# Side-chain swaps in a nanobody against a phage protein

Target, a phage protein: MVSAKRKAIESLYIGKCIITEYKEVRNEVTKITKHREVSVVTDQPCKLSFERISSVNQSDGAKAVTQAVKLFIAPEIVIKPGSKITVTQNGVTTDYQNSGEPARYSSHQEIMLELFKGWA

Starting nanobody, numbered sequentially along its chain: EVQLVESGGGLVKPGGSLRLSCAASGFTFSDYIMAWFRQAPGKEREFVSAIFTGGMTYYADSVKGRFTISRDNAKNSLYLQMNSLRAEDTAVYYCAAVKPGEVPLKDEDFYDYWGQGTLVTVSS

Backbone model:
Amino acid sequence: MVSAKRKAIESLYIGKCIITEYKEVRNEVTKITKHREVSVVTDQPCKLSFERISSVNQSDGAKAVTQAVKLFIAPEIVIKPGSKITVTQNGVTTDYQNSGEPARYSSHQEIMLELFKGWA
Amino acid sequence: EVQLVESGGGLVKPGGSLRLSCAASGFTFSDYIMAWFRQAPGKEREFVSAIFTGGMTYYADSVKGRFTISRDNAKNSLYLQMNSLRAEDTAVYYCAAVKPGEVPLKDEDFYDYWGQGTLVTVSS
């Protein structure tokens, strides 16, 4: 049973994601094994949050603003290092990768994201 | 008997638009991931786009922003809206279906059902 706290948090999840791994997969008909992009999680409710990070440009002292991206997702979802996380929110679809270990809580997990840079 | 029947192909000028349809029968359409593949003459069949059972979409980089996949589960139909067409989009376009799971979506070998294709020609 999902707790009332978890249900309340999940009501804020306006995005959806696909989590893709690049791993060896054997075709059981052909018996050929090769690295393939495998969608291990699909249609997963989630939320992107965009955090502003300020920095100072040393050359002129002007404040530069960059954005960090944080993913909110169900706590049981496993995102392995090197996975591609494709998120659609508000009609915008972007490919990400995780940039650190998730912060896990009973009701959700929070994962810092960066733009996907390709398969390692 | 499972059938996937594509339609809507034709000749279109570069920069033009075309809408493909795929009528499905013989299986529970709403339970399947649906996809479009294409094959240019002399080339391997390549992934274009997929739409999952929950409605999330996934696109090959070459078509992002120009193509829009959609489905209508009540009509057992899959669609591909193709805008800003280019000569390199010339191909036979195939409708395909696969059961959900850990499936390599870009690999044609893992799909359960296929249509016979509809030809799209982009030419001035």

All structures and binding effects described here were computed, and none was measured.

## Gly54 to Asn

As I read the prediction, the binder's Gly54 to Asn swap was a large loss for binding. In the starting design, the backbone of this CDR2 glycine hydrogen-bonded to target Lys16 and Asp43. With Asn, the nanobody could not be placed reliably, suggesting that the loop needed glycine's small size or backbone freedom. The starting design remained the parent, the best so far and the basis for the next swap.

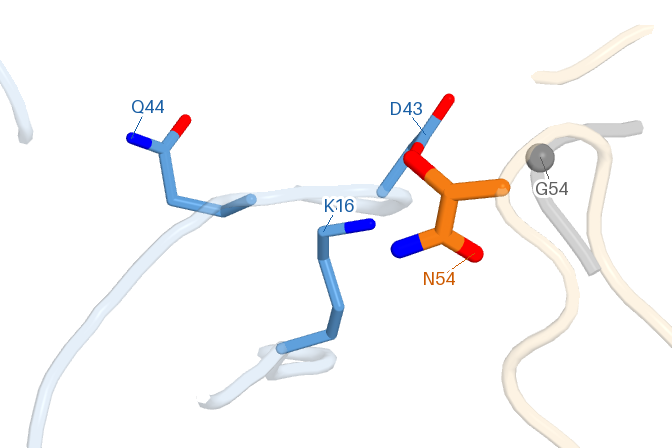
Gly54 to Asn near target Lys16, Asp43 and Gln44, with the old residue in gray, the new in orange and the target's in blue. Here and below, any dashes link polar atoms that lie close in one sampled model; the text goes by what most predictions agree on, which may be fewer bonds.

## Met56 to Ala, Tyr58 to Lys, Pro104 to Ile and Asp109 to Glu

After Met56 to Ala, Tyr58 to Lys, Pro104 to Ile and Asp109 to Glu, the modelled interface was plausibly as stable as before. The pose shifted, and in CDR2, Ala56 gave up methionine's packing around target Ile18. Lys58 formed a salt bridge with target Glu37 but faced the like charge of Lys84, formerly tyrosine's hydrogen-bond partner. In CDR3, Ile104 kept target Val25 and Val38 but lost Arg36, while Glu109 found no lasting contact. Gains and losses may have cancelled, and the parent stayed.

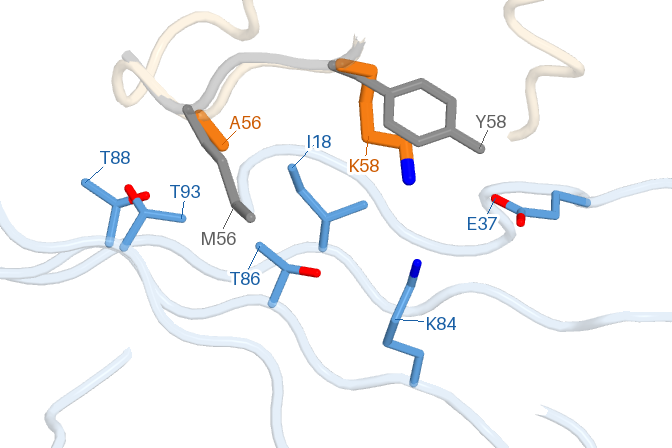
Met56 to Ala and Tyr58 to Lys near target Ile18, Glu37, Lys84 and Thr86, with the old binder laid onto the new pose.

## Phe110 to Leu

The Phe110 to Leu design was predicted to be strongly affinity-lowering. The parent's CDR3 ring lay against target Val25, Asn27 and Arg36, whereas the Leu design had no dependable binding mode. Leucine is also hydrophobic, so the missing feature may have been a broad aromatic face, which suits packing against arginine. The swap was dropped.

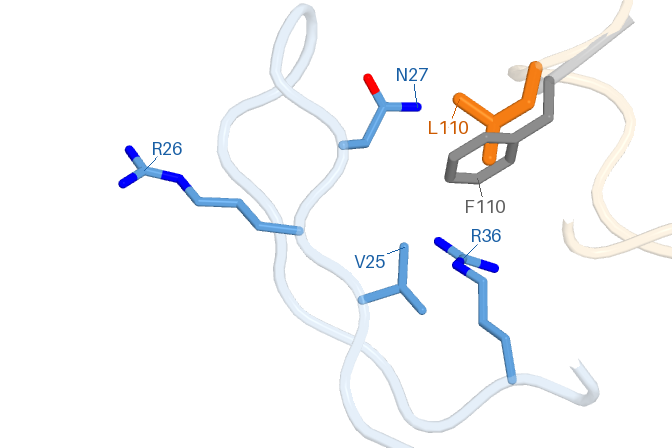
Phe110 to Leu beside target Val25, Arg26, Asn27 and Arg36.

## Asp107 to Glu

Asp107 to Glu was evaluated for its effect on binding, and the computed call was favorable. Both acids at this CDR3 position packed against target Arg36 and formed a salt bridge with it. Nearby, binder Asp109 gained packing with target Asn27 and Val29. Glutamate's extra methylene may have preserved the charge pair while letting the loop settle closer. This design became the parent.

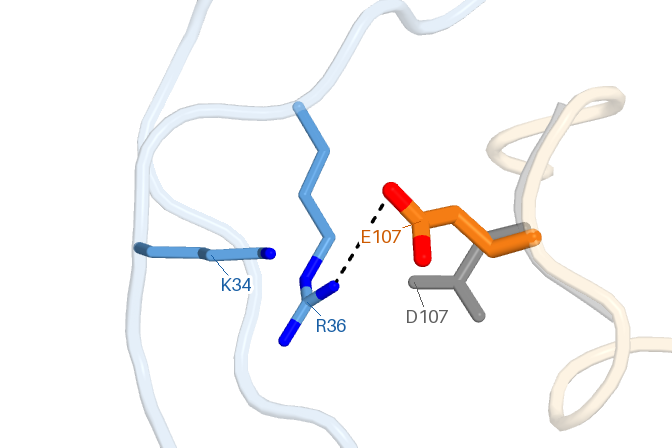
Asp107 to Glu with target Lys34 and Arg36.

## Phe52 to Met, Gly55 to Asn, Gly101 to Arg and Asp109 to Gly

With Phe52 to Met, Gly55 to Asn, Gly101 to Arg and Asp109 to Gly, predicted affinity was lower than the parent's. In CDR2, Met52 retained contact with target Ile18 and Thr42 and added Asp43. Asn55 and Arg101, like the glycines before them, only grazed the target. Gly109 surrendered aspartate's hydrogen bond to target Asn27 and its packing there and at Val29. That loss may have contributed, but no swap was isolated, and none was kept.

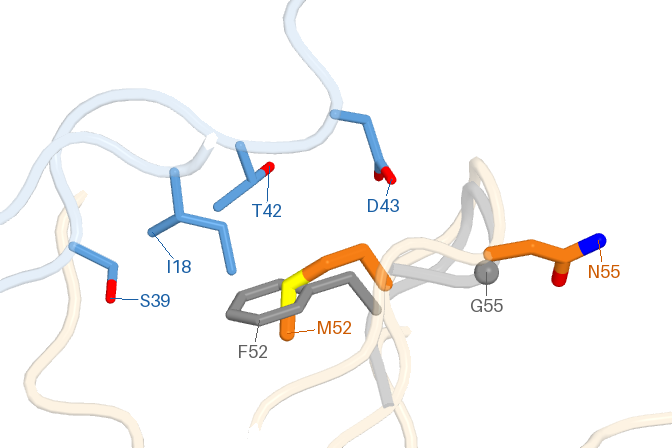
Phe52 to Met and Gly55 to Asn near target Ile18, Ser39, Thr42 and Asp43.

## Pro104 to His and Lys106 to Arg

The way I saw it, Pro104 to His with Lys106 to Arg was a heavy loss for predicted binding. In the parent's CDR3, Pro104 rested on target Val25 and Arg36, and Lys106 paired with target Glu37 near Lys84. The new design could not be positioned with confidence. Either bulkier side chain might have fitted poorly, and both were discarded.

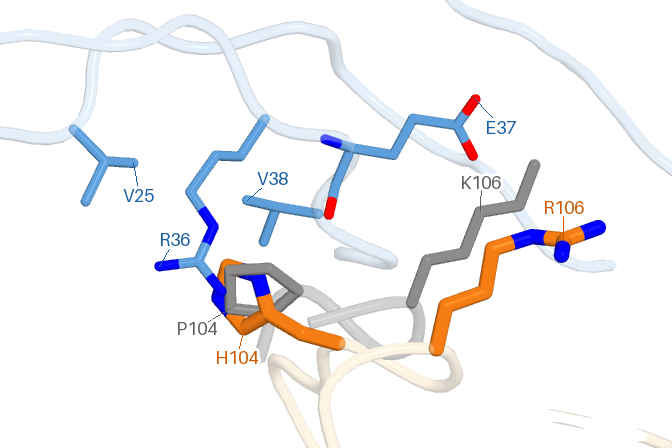
Pro104 to His and Lys106 to Arg beside target Val25, Arg36, Glu37 and Val38.

## Gly54 to Glu and Asp109 to Leu

After Gly54 to Glu and Asp109 to Leu, the interface was predicted to be far less stable. The swaps replaced the glycine bonded to target Lys16 and Asp43 and the aspartate bonded to target Asn27, and no convincing complex emerged. The earlier Asn result made position 54 the likelier culprit, although Leu109 could have contributed. The parent was retained.

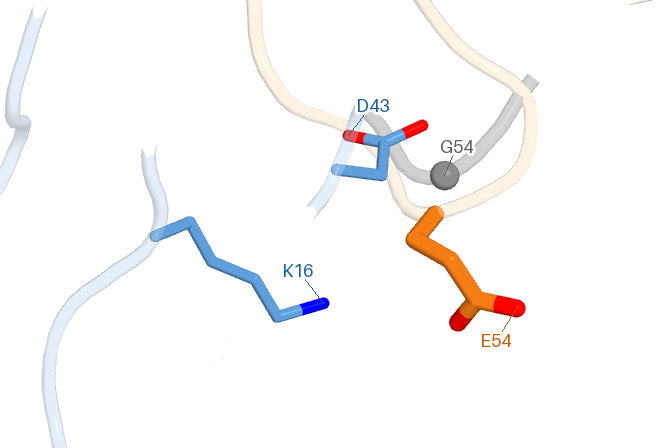
Gly54 to Glu next to target Lys16 and Asp43.

## Thr57 to Ala

Thr57 to Ala came out of the computation as affinity-preserving. At this CDR2 position, both threonine and alanine merely brushed target Ile18, so trimming the side chain apparently removed little that this parent used. The swap was not adopted here.

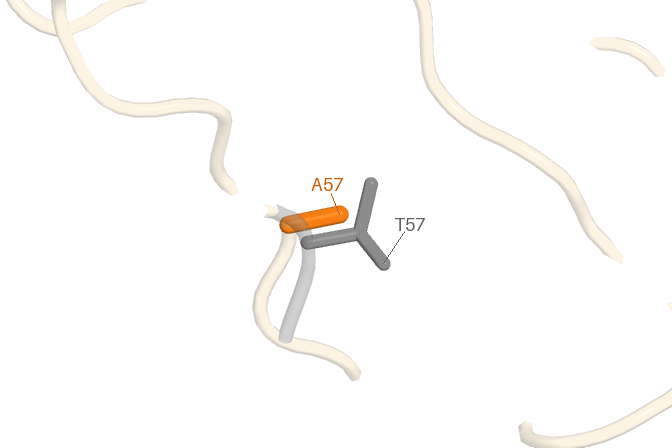
Thr57 to Ala, with no target residue near enough to be drawn.

## Phe52 to Asn and Gly101 to Met

For Phe52 to Asn with Gly101 to Met, the computed call on binding was strongly unfavorable. Phe52 had covered target Ile18 and Thr42, whereas Gly101 in CDR3 had only skimmed target Ser39. The new design lacked a trustworthy pose, perhaps because a small polar amide made a poor cover for isoleucine. Neither swap was carried forward.

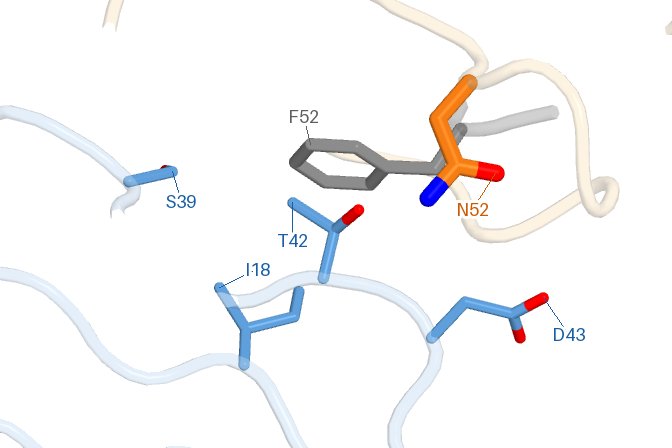
Phe52 to Asn among target Ile18, Ser39, Thr42 and Asp43.

## Met56 to Ala

With Met56 to Ala alone, predicted affinity was higher than the parent's. Methionine had spread across target Lys16, Cys17, Ile18, Asp43, Thr86 and Val87. Alanine kept the Ile18 and Asp43 packing and the backbone hydrogen bond to Asp43. Meanwhile, binder Thr53 gained a backbone hydrogen bond to target Asp43 and binder Thr57 bonded to target Thr88, though binder Asp109 lost its packing.

The smaller residue probably let CDR2 lie closer to the target, a benefit not seen when other swaps accompanied it earlier. This design became the parent, carrying Glu107 and Ala56.

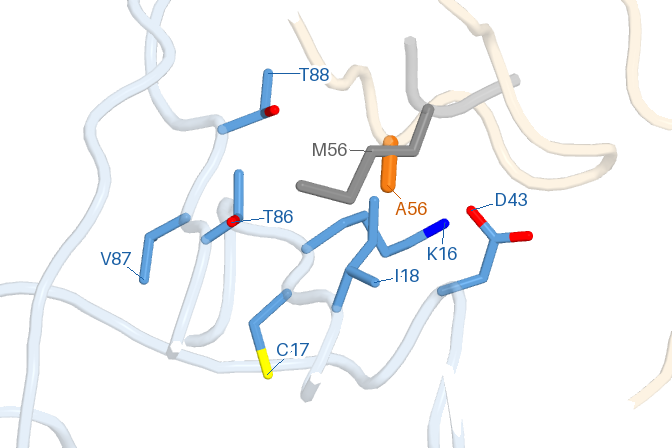
Met56 to Ala with target Lys16, Cys17, Ile18, Asp43, Thr86, Val87 and Thr88.

## Tyr58 to Glu

To my eye, Tyr58 to Glu was a major loss for modelled binding. Tyrosine had leaned on target Ile18, Lys84 and Thr86 and hydrogen-bonded to Glu37 and Lys84. Glutamate lost those contacts and put a negative charge beside target Glu37, while binder Thr57 lost its backbone bond to target Thr88. Repulsion probably compounded the lost packing, and the parent stood.

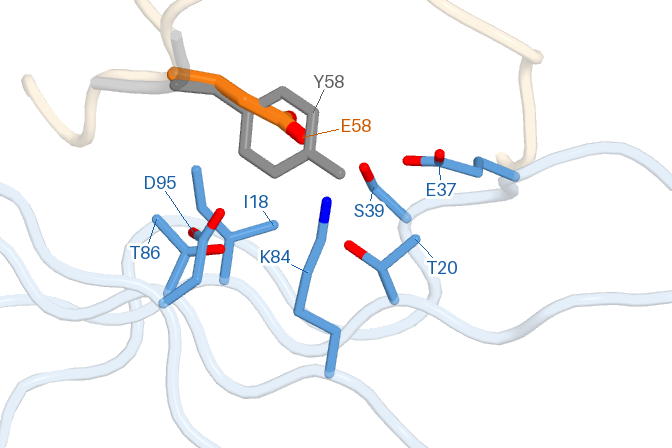
Tyr58 to Glu facing target Ile18, Glu37, Lys84 and Thr86.

## Phe52 to Asn

After Phe52 to Asn alone, the computed interface was plausibly much less stable. The parent's ring sat against target Ile18, Ser39 and Thr42, and without it no reliable placement was found. This swap was therefore damaging even without Met101, which supported a need for nonpolar bulk here. Phe52 stayed.

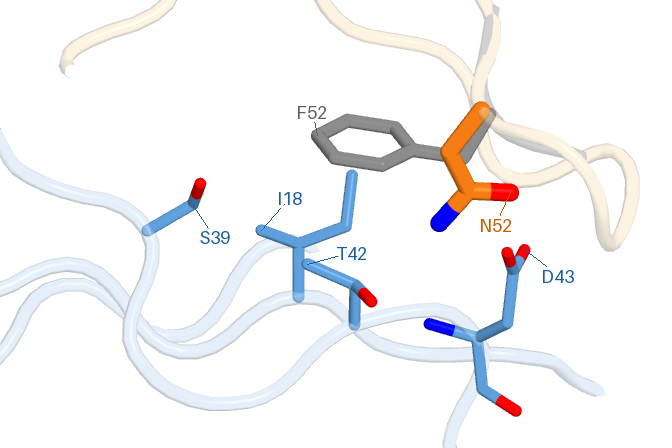
Phe52 to Asn, laid onto the earlier design's pose, near target Ile18, Ser39, Thr42 and Asp43.

## Thr57 to Ala, Tyr58 to Lys, Val98 to Thr and Pro104 to Ile

The design combining Thr57 to Ala, Tyr58 to Lys, Val98 to Thr and Pro104 to Ile was predicted to be sharply affinity-lowering. The nanobody shifted, Ala57 lost threonine's bonds to target Thr88 and Thr93, and binder Gly54 and Gly55 lost backbone bonds. Lys58 traded tyrosine's contacts for a like charge near target Lys84. In CDR3, Ile104 added packing with target Val25 and Val38, while position 98 remained uninvolved. Lys58 was a reasonable suspect, although an earlier combination had tolerated it when it paired with target Glu37. The parent was unchanged.

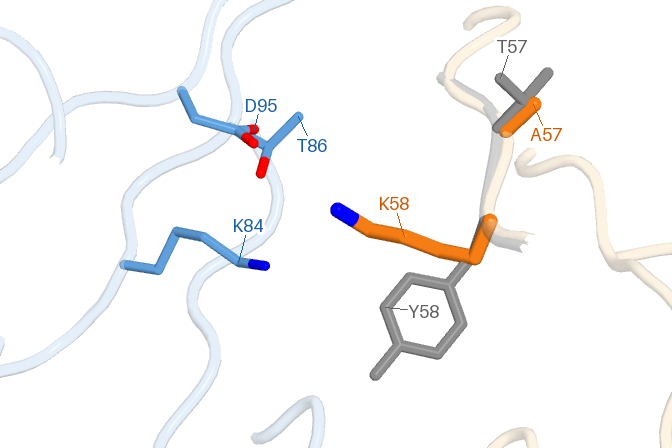
Tyr58 to Lys and Thr57 to Ala near target Lys84, Thr86 and Asp95, with the old binder laid onto the new pose.

## Thr53 to Ser and Thr57 to Ala

Thr53 to Ser and Thr57 to Ala were evaluated together, and the predicted effect on binding was favorable. Both CDR2 positions lost their side-chain hydrogen bonds but kept backbone bonds, to target Asp43 and Thr88 respectively. Binder Ala56, Leu105 and Asp109 gained packing with target Lys16, Ser39 and Asn27, in that order, while binder Phe52 left Ser39. Smaller side chains may have improved the seating, though neither swap could be credited separately. Both entered the new parent.

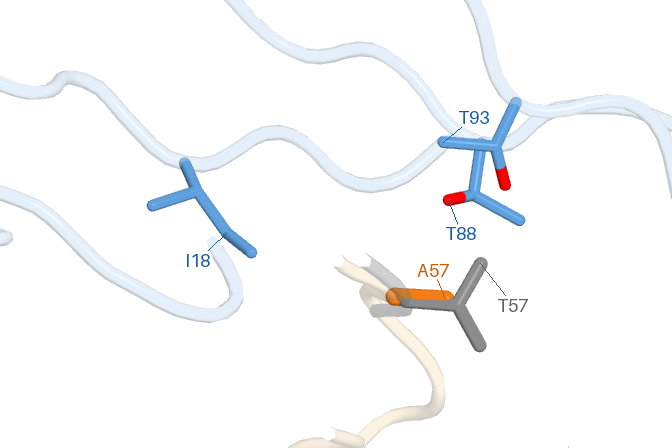
Thr57 to Ala beside target Ile18, Thr88 and Thr93.

## Ile33 to Ala, Gly55 to His, Pro104 to Val and Asp109 to Glu

With Ile33 to Ala, Gly55 to His, Pro104 to Val and Asp109 to Glu, expected affinity rose above the parent's. Position 33 in CDR1 made no persistent contact either way. His55 preserved the backbone bond to target Asp43, and Val104 the packing against target Arg36. Glu109 left target Asn27 and Val29 for a salt bridge with Arg36, while binder Val103 and Leu105 lost some contact with target Ser39. The new charge pair may have helped, but its effect was not isolated. All four swaps passed into the parent.

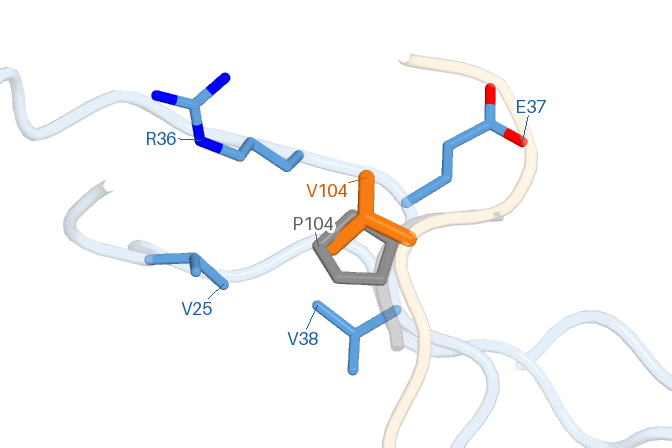
Pro104 to Val with target Val25, Arg36, Glu37 and Val38.

## Tyr58 to Gln

As I saw it, Tyr58 to Gln was a non-event for predicted binding. Glutamine replaced tyrosine's packing and its bonds to target Glu37 and Lys84 with a hydrogen bond to target Thr86. The contacts did not explain why so little changed. Compared with the similarly sized Glu, this result suggested that charge mattered more than losing the ring. The parent kept Tyr58.

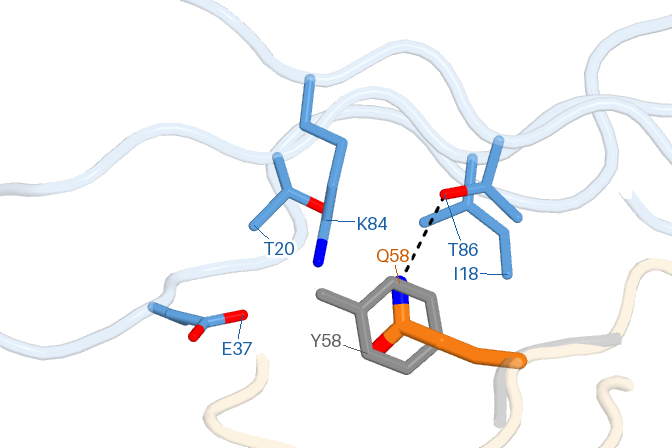
Tyr58 to Gln near target Ile18, Thr20, Glu37, Lys84 and Thr86.

## Phe110 to Tyr

After Phe110 to Tyr, the modelled interface was plausibly about as stable as the parent's. Phenylalanine had pressed against target Arg36, whereas tyrosine made only glancing contact with Val25, Arg26 and Arg36. Binder Glu109 also lost its salt bridge, and binder Glu102 its packing with target Val38. These losses did not account for the even outcome, but the contrast with Leu suggested that an aromatic ring mattered. The swap was not kept.

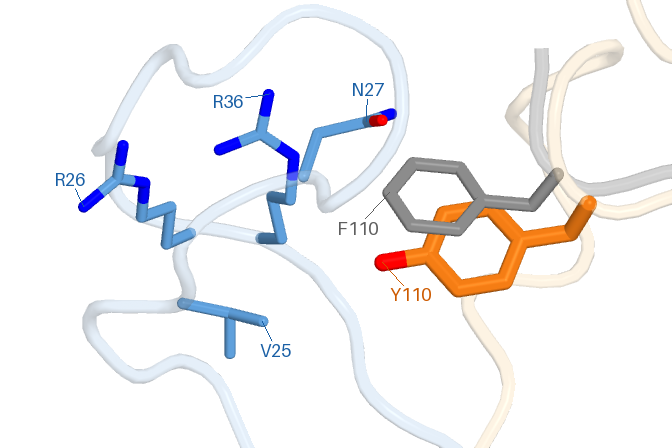
Phe110 to Tyr beside target Val25, Arg26, Asn27 and Arg36.

## The final design

The best design overall had this sequence: EVQLVESGGGLVKPGGSLRLSCAASGFTFSDYAMAWFRQAPGKEREFVSAIFSGHAAYYADSVKGRFTISRDNAKNSLYLQMNSLRAEDTAVYYCAAVKPGEVVLKEEEFYDYWGQGTLVTVSS

It carried Ile33 to Ala, Thr53 to Ser, Gly55 to His, Met56 to Ala, Thr57 to Ala, Pro104 to Val, Asp107 to Glu and Asp109 to Glu. It was predicted to bind far better than the starting nanobody, with a confidently modelled interface.

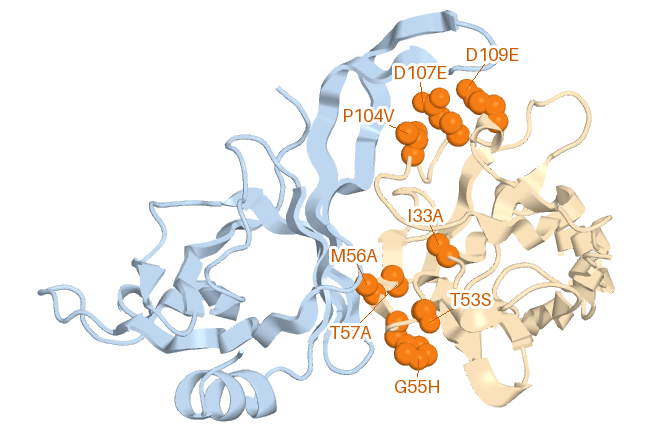
The whole final complex, with the target in pale blue, the binder in pale orange and side chains that differ from the start as orange spheres.

## What this target wanted from a binder

The predictions favored a CDR2 that bonded through its backbone, with binder positions 53 to 56 engaging target Asp43 and position 57 engaging target Thr88. Small residues suited much of this stretch: Ser53, Ala56, Ala57 and especially Gly54. On either side, binder Phe52 supplied nonpolar bulk over target Ile18 and Thr42, and position 58 did best with uncharged Tyr or Gln near the opposite charges of target Glu37 and Lys84.

In CDR3, the predictions favored surrounding target Arg36 with long acidic side chains at 107 and 109, a compact nonpolar residue at 104 and an aromatic ring at 110. Binder Glu102, Lys106 and framework Lys64 formed salt bridges with target Lys23, Glu37 and Asp95 respectively, although none was tested alone.

The clearest things to avoid, by these predictions, were replacing the binder's Gly54, a small polar residue at 52, a negative charge at 58 and Leu at 110. Lys58 and the pairing of His104 with Arg106 also called for caution, though that evidence came only from combined swaps.